# Fitting a nanobody to a cupin surface

How does a binder cover a surface where greasy and charged side chains sit next to each other? Aromatic rings favor burial, while a carboxylate needs water or a polar partner. This site has both, along with backbone groups available for hydrogen bonding.

The target is a Cupin 2 conserved barrel domain-containing protein from the Patescibacteria group, possibly just one domain of it, and the binder is a nanobody (VHH). All structures and binding changes here are computed, and none is measured in the lab.

Target sequence: MKPQKYSFSETRKVDLGSKVIYEYPTFSKSLSIAKMVVKGRHPKNPETFILEHVCQFVIYILSGSGKIYVGEGCFDMAVGDAVFVPKEHTFAVEGSLEYITVDNPAFFPEQSEEVHEPK

Starting nanobody: EVQLVESGGGLVQPGGSLRLSCAASGRGINTYSFGWFRQAPGKGRELVASIAGSDGRTYYPDSVEGRFTISRDNAKRMVYLQMNSLRAEDTAVYYCAAANTETGATVLSYWGQGTQVTVSS

Numbering runs sequentially along each chain, without an antibody scheme. Residues belong to the binder unless marked as the target's.

At the start, S33 and S50 meet target E110, which sits in a short helix. L47 and Y59 cover target F108, while CDR3 runs past target F107, P109 and S112. Framework residues F37, R45 and W111 engage target H53 and E113.

Each candidate is made from the best design so far and compared with it. Its replacements carry forward only if it improves on that design.

## CDR3 and its surroundings

Is A105->Y predicted to improve on the starting design?

Prediction: no, the two are roughly equal. In CDR3, A105 only grazes target P109. Tyrosine reaches target L16 and I21, and V107 picks up target E114. A ring suits those aliphatic side chains, yet the added contact brings no predicted advantage.

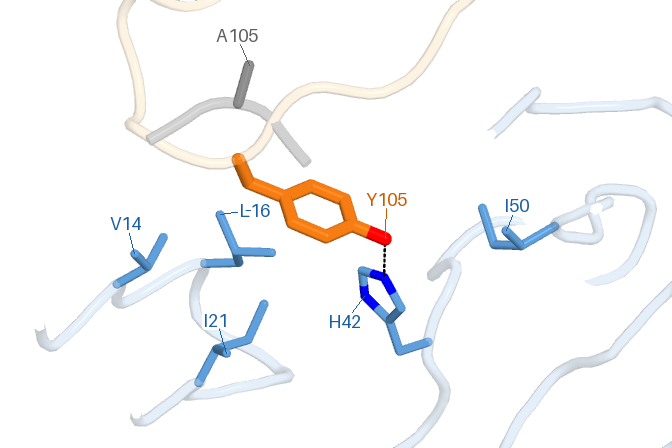
A105->Y near target L16 and I21, with the old side chain gray, the new one orange and target residues blue. In every panel, a dashed line is a polar contact in that particular model; the text goes by what most predictions agree on, which may be fewer bonds.

What is the call on T106->N: keep, cut or indifferent?

Prediction: indifferent, as binding is flat. Threonine in this CDR3 position rests against target F107. Asparagine preserves that contact and adds a hydrogen bond to target E23, which may merely repay the cost of taking both polar groups out of water.

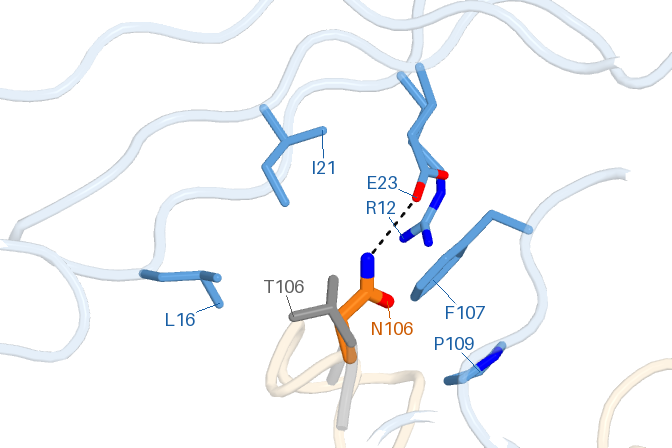
T106->N with target E23, F107 and P109.

F34->R + T101->V: keep or toss, as far as binding goes?

Prediction: either, since binding is essentially unaffected. CDR1 position 34 hardly reaches target E110 with either side chain, so the new charge forms no salt bridge. In CDR3, valine retains threonine's contact with target P109 and adds a backbone hydrogen bond to target R12. The starting design stands.

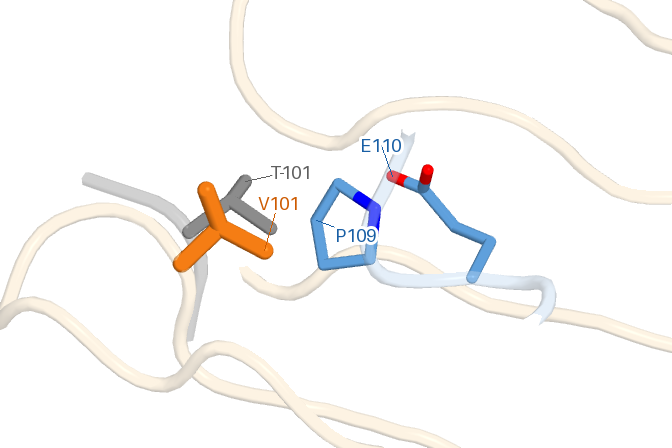
T101->V beside target P109 and E110.

## The CDR1 and CDR2 face

Would S33->K + Y59->V be an improvement?

Prediction: no, a large step backward. In CDR1, S33 hydrogen-bonds to target E110. Lysine lies against target P109 and E110 but loses that bond and forms no salt bridge. In CDR2, Y59 spans target V54 and F108, whereas valine reaches only F108.

V107 gains target E114, but L47 loses target Q111 and T101 loses target P109. Either replacement could be responsible for the decline.

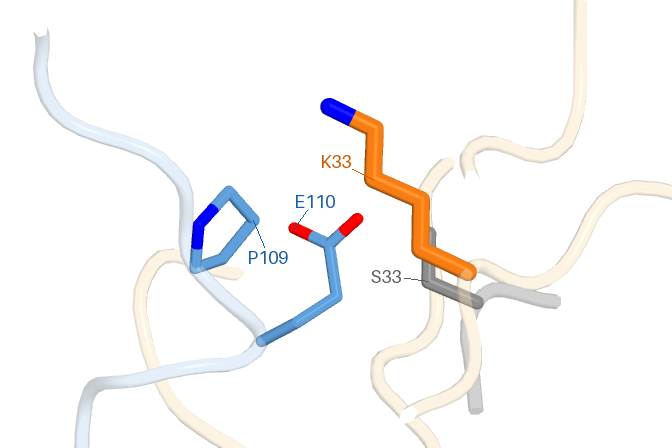
S33->K beside target P109 and E110.

Keep, cut or indifferent for S33->G?

Prediction: keep, because binding improves. Glycine gives up serine's hydrogen bond and packing with target E110, leaving only a glancing contact. The contacts alone do not explain the gain; perhaps the glutamate benefits from extra room, or CDR1 from a freer backbone. G33 carries forward in the new best design so far.

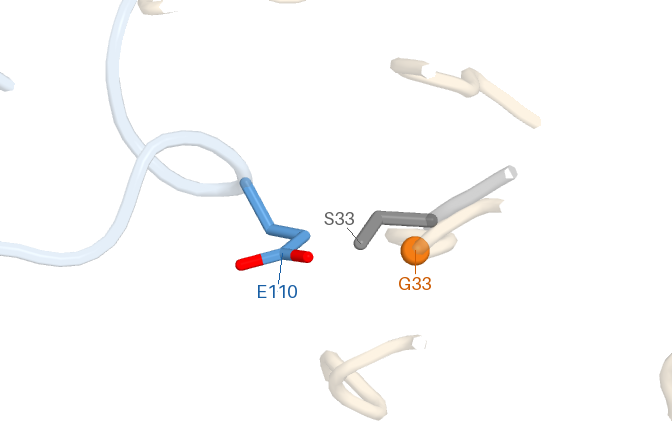
S33->G next to target E110.

Do we keep or toss S50->Y + T106->M?

Prediction: toss, with binding far worse. Before the change, S50 in CDR2 sits against target E110, and the T106 backbone hydrogen-bonds to target S112. The candidate yields no reliable docked structure, so its contacts cannot be read. Crowding of the glutamate by tyrosine is plausible, but methionine may contribute too.

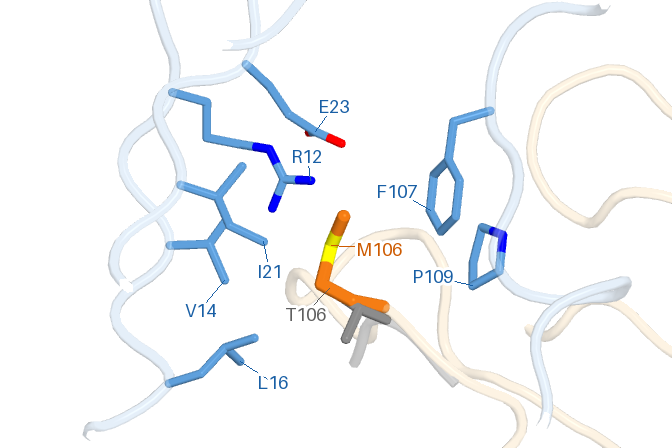
T106->M with target E23, F107 and P109.

Does G33->L + I51->P improve on the best design so far?

Prediction: no, it falls far behind. Leucine presses on target P109 and E110 where glycine leaves space, while CDR2 position 51 stays marginal to E110. L47 gains target V54, A52 gains target F108, and S50 hydrogen-bonds to target E110, though T106 loses its bond to target S112.

Leucine may crowd the helix, and proline, which lacks a backbone NH, may disturb the nanobody's own strand. The pair does not separate these possibilities.

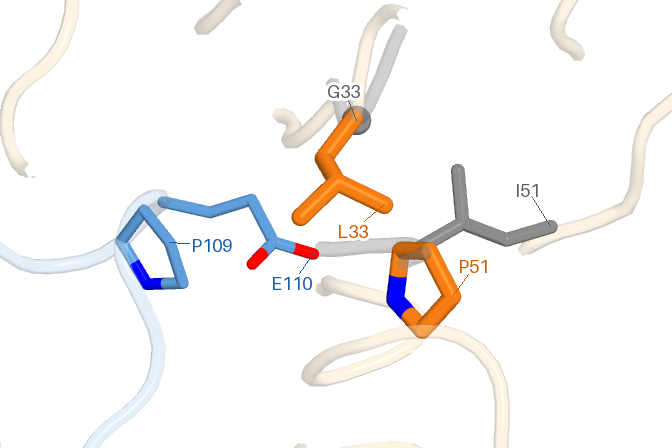
G33->L + I51->P with target P109 and E110.

How should we call S50->H + G104->Y: keep, cut or indifferent?

Prediction: cut, as binding worsens sharply. Histidine adds target F108 to serine's contact with target E110. In CDR3, G104 only skims target R12, V14 and L16. Tyrosine instead settles among target I21, E23, I33, A34, M36, D103 and F107, hydrogen-bonding to target S32 and D103 and, through its backbone, to E23.

A105 also gains target L16, while T106 loses its bond to target S112. The long contact list does not explain the outcome and may conceal strain at either position.

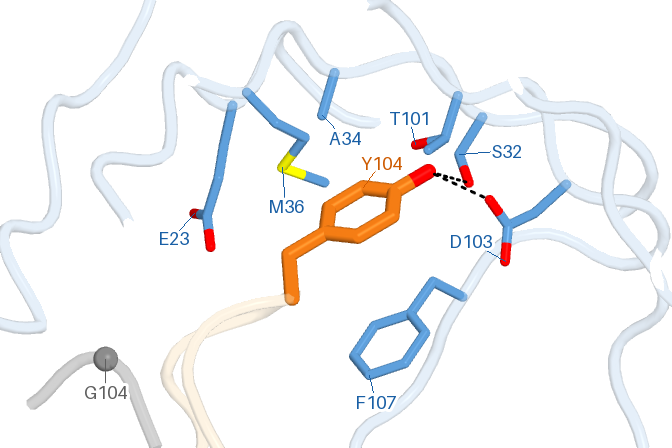
G104->Y, with the old binder laid onto the new pose, among target E23, S32, M36, D103 and F107.

S50->R + Y59->E: worth keeping, or one to toss?

Prediction: toss; binding is much weaker. Arginine turns serine's contact with target E110 into a salt bridge and touches target F108. Glutamate, however, abandons tyrosine's hold on target V54 and F108, a nonpolar patch ill suited to a charge.

The binder shifts: F37 trades target H53 for target V54, E110 and Q111, L47 loses Q111, and T106 loses its bond to target S112. The salt bridge does not rescue this pair.

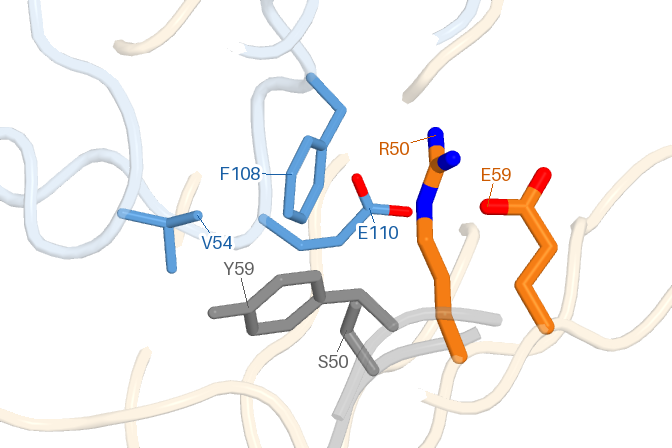
S50->R + Y59->E with target V54, F108 and E110.

## The hydrophobic patch and the strand edge

Is Y59->V + T106->N expected to do better than the best design so far?

Prediction: no, it is a step backward. Valine again keeps target F108 but loses target V54. Asparagine contacts target E23 and F107, and the backbone bond from position 106 to target S112 disappears. L108 gains packing on target S112, and L47 loses target Q111.

Because T106->N alone is neutral in the starting design, suspicion falls on the missing ring at 59, though the background now differs.

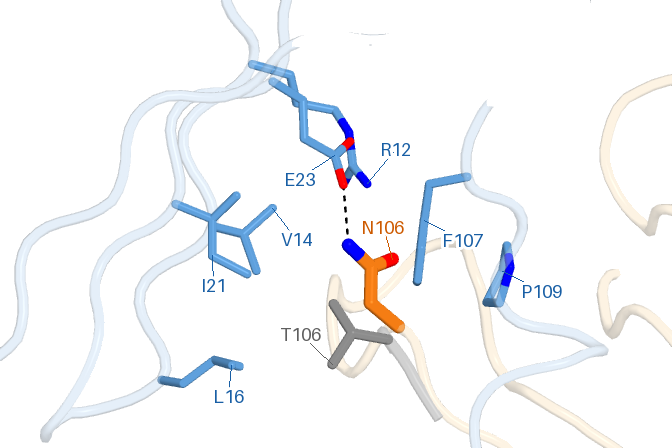
T106->N near target E23, F107 and P109.

What about V107->A + L108->P: keep, cut or indifferent?

Prediction: indifferent, with binding about level. These CDR3 replacements retain packing, 107 on target S112 and 108 on target E110. Proline removes leucine's backbone pairing with target S112, and T106 loses its bond there too. Those hydrogen bonds appear dispensable in this combination, perhaps because proline stiffens the loop in compensation.

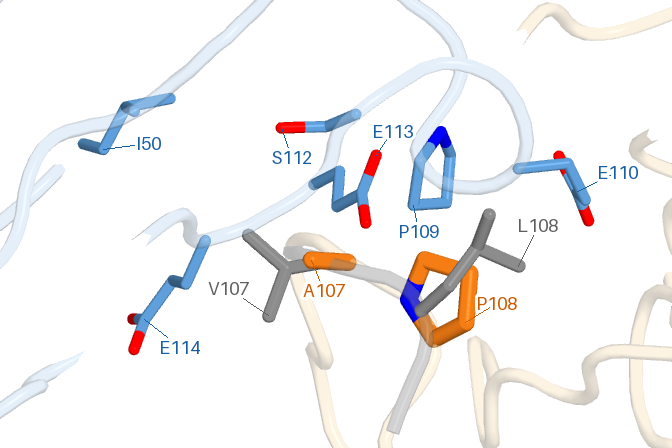
V107->A + L108->P along target I50, E110 and S112.

## The loops around the target's helix

G53->Y: keep or toss?

Prediction: toss, since binding worsens. This CDR2 position scarcely meets target E110 before or after, so the contacts offer no explanation. The loop may need a backbone shape that glycine adopts more easily.

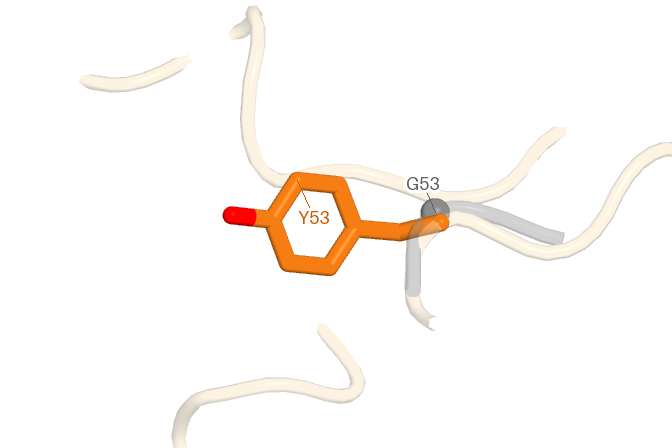
G53->Y, with no target residue close enough to be drawn.

Would you expect A52->S + A99->V to be an improvement?

Prediction: yes, an improvement. CDR2 position 52 remains at the fringe of target E110. In CDR3, A99 has no consistent partner, but valine packs against target P109 and E110, plausibly suiting the proline ring and the glutamate's methylene groups. The G53 backbone gains a hydrogen bond to target E110, while T101 lets go of target P109.

Serine could be helping by shaping CDR2, so neither replacement earns sole credit. Both join G33 in the best design so far.

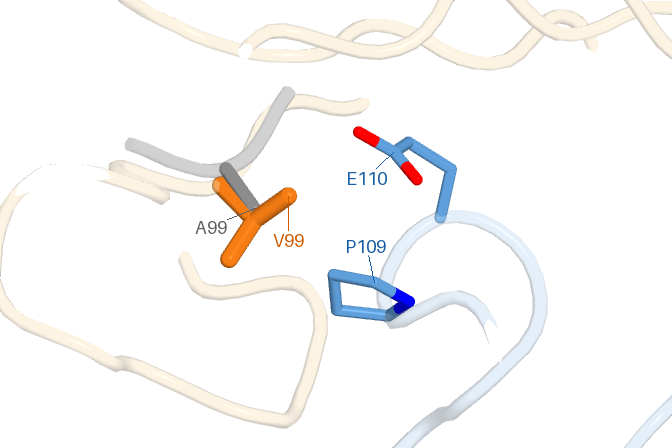
A99->V beside target P109 and E110.

Your call on F34->W + A105->P: keep, cut or indifferent?

Prediction: indifferent; binding hardly moves. Position 34 still only brushes target E110, and position 105 only brushes target P109. Neither the larger ring nor the more rigid backbone finds a new partner.

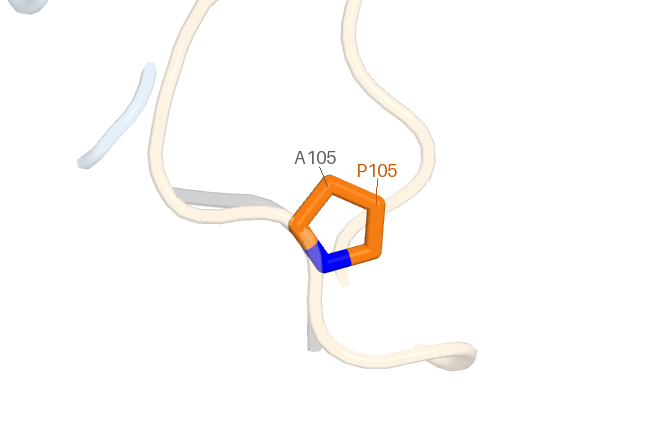
A105->P, with no target residue near enough to be drawn.

For binding, is I51->L a keep or a toss?

Prediction: either, as binding is about the same. Both isomers have minimal contact with target E110, consistent with a side chain that mainly serves the nanobody's own fold. Neighboring S50 loses its packing on that glutamate at no evident cost.

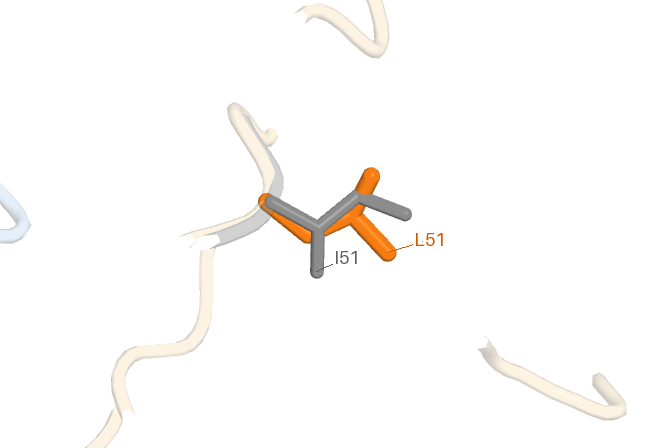
I51->L, with no target residue within drawing range.

## The contacts flanking the helix

Does S50->E + L108->I come out ahead of the best design so far?

Prediction: no, far behind. S50 and L108 both lie against target E110, and the L108 backbone pairs with target S112. After the replacements, no dependable binding arrangement emerges. Glutamate beside glutamate invites repulsion, but the poor outcomes with neutral and positive residues at 50 suggest bulk as a shared problem. Isoleucine's part remains unresolved.

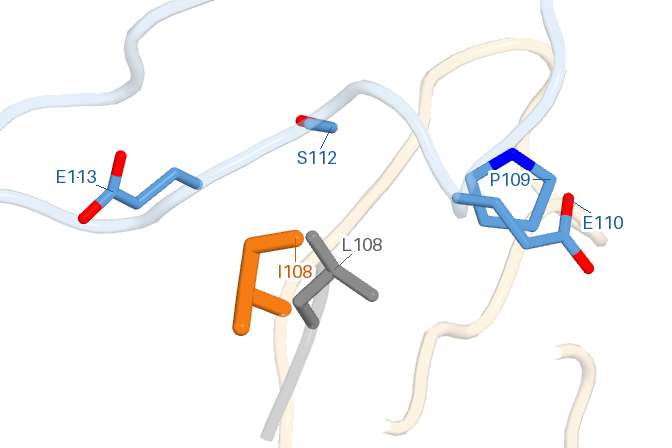
L108->I, with the variant laid onto the earlier design's pose, near target E110, S112 and E113.

Keep, cut or indifferent on Y59->W?

Prediction: indifferent, with binding flat. Tryptophan covers target V54 and F108 as tyrosine does, although S50 loses contact with target E110. Set beside the valine and glutamate candidates, this suggests that a broad aromatic face matters more than tyrosine's hydroxyl.

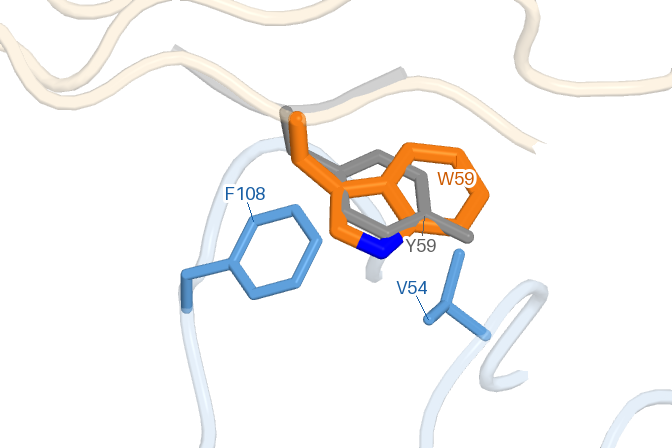
Y59->W against target V54 and F108.

L108->W: do we keep it or toss it?

Prediction: toss, because binding is far worse. Leucine packs on target E110 and pairs backbone to backbone with target S112. Tryptophan touches target E110 and E113 and bonds to the S112 backbone through its side chain, but the binder moves.

S50 and R57 gain hydrogen bonds to the backbone of target E110 and A106, respectively, and S52 gains packing on E110. Meanwhile F37 and R45 lose target H53, and R45 loses its salt bridge to target E113. The large ring appears to pry the framework from its usual seat.

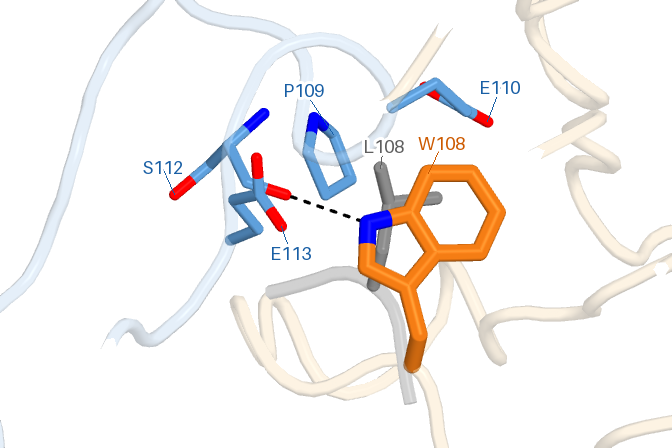
L108->W among target P109, E110, S112 and E113.

## What this target wants from a binder

The best design overall carries S33->G + A52->S + A99->V. It is predicted to bind far better than the start, with a confidently modelled interface.

Final nanobody: EVQLVESGGGLVQPGGSLRLSCAASGRGINTYGFGWFRQAPGKGRELVASISGSDGRTYYPDSVEGRFTISRDNAKRMVYLQMNSLRAEDTAVYYCAAVNTETGATVLSYWGQGTQVTVSS

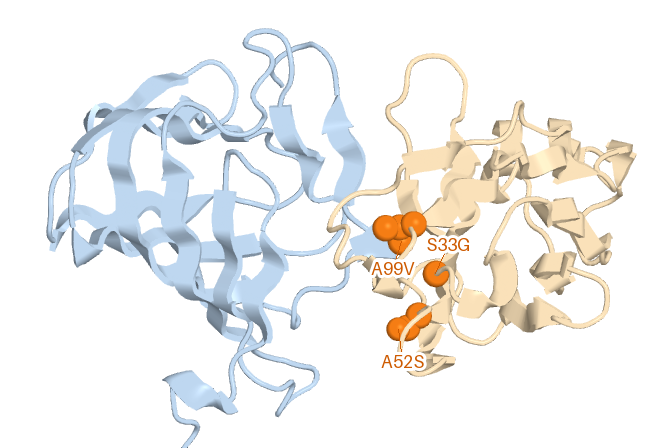
The final complex, with the target pale blue, the binder pale orange and side chains that differ from the start as orange spheres.

Around target P109 and E110, the predictions favor small residues and a close fit: glycine at 33 and 53, serine at 50, and valine at 99 together with serine at 52. In the final model, the G53 backbone supplies a hydrogen bond to that glutamate. Every candidate with a larger residue at 50, or one larger than serine at 33, fares far worse, though each also carries a second replacement.

Over target V54 and F108, they favor an aromatic residue at 59, tyrosine or tryptophan, alongside L47. Along target F107, I50 and S112, the model places T106, V107 and L108; alanine at 107 with proline at 108 is tolerated, but tryptophan at 108 is not. F37, R45 and W111, never replaced here, hold target H53 and E113 through packing, a backbone hydrogen bond and a salt bridge.

Positions 34, 101 and 105 accept the replacements tried without predicted gain. The predictions argue against adding bulk at 33, 50 or 53, stripping the ring from 59, or accepting new contacts that displace the framework from target H53 and E113.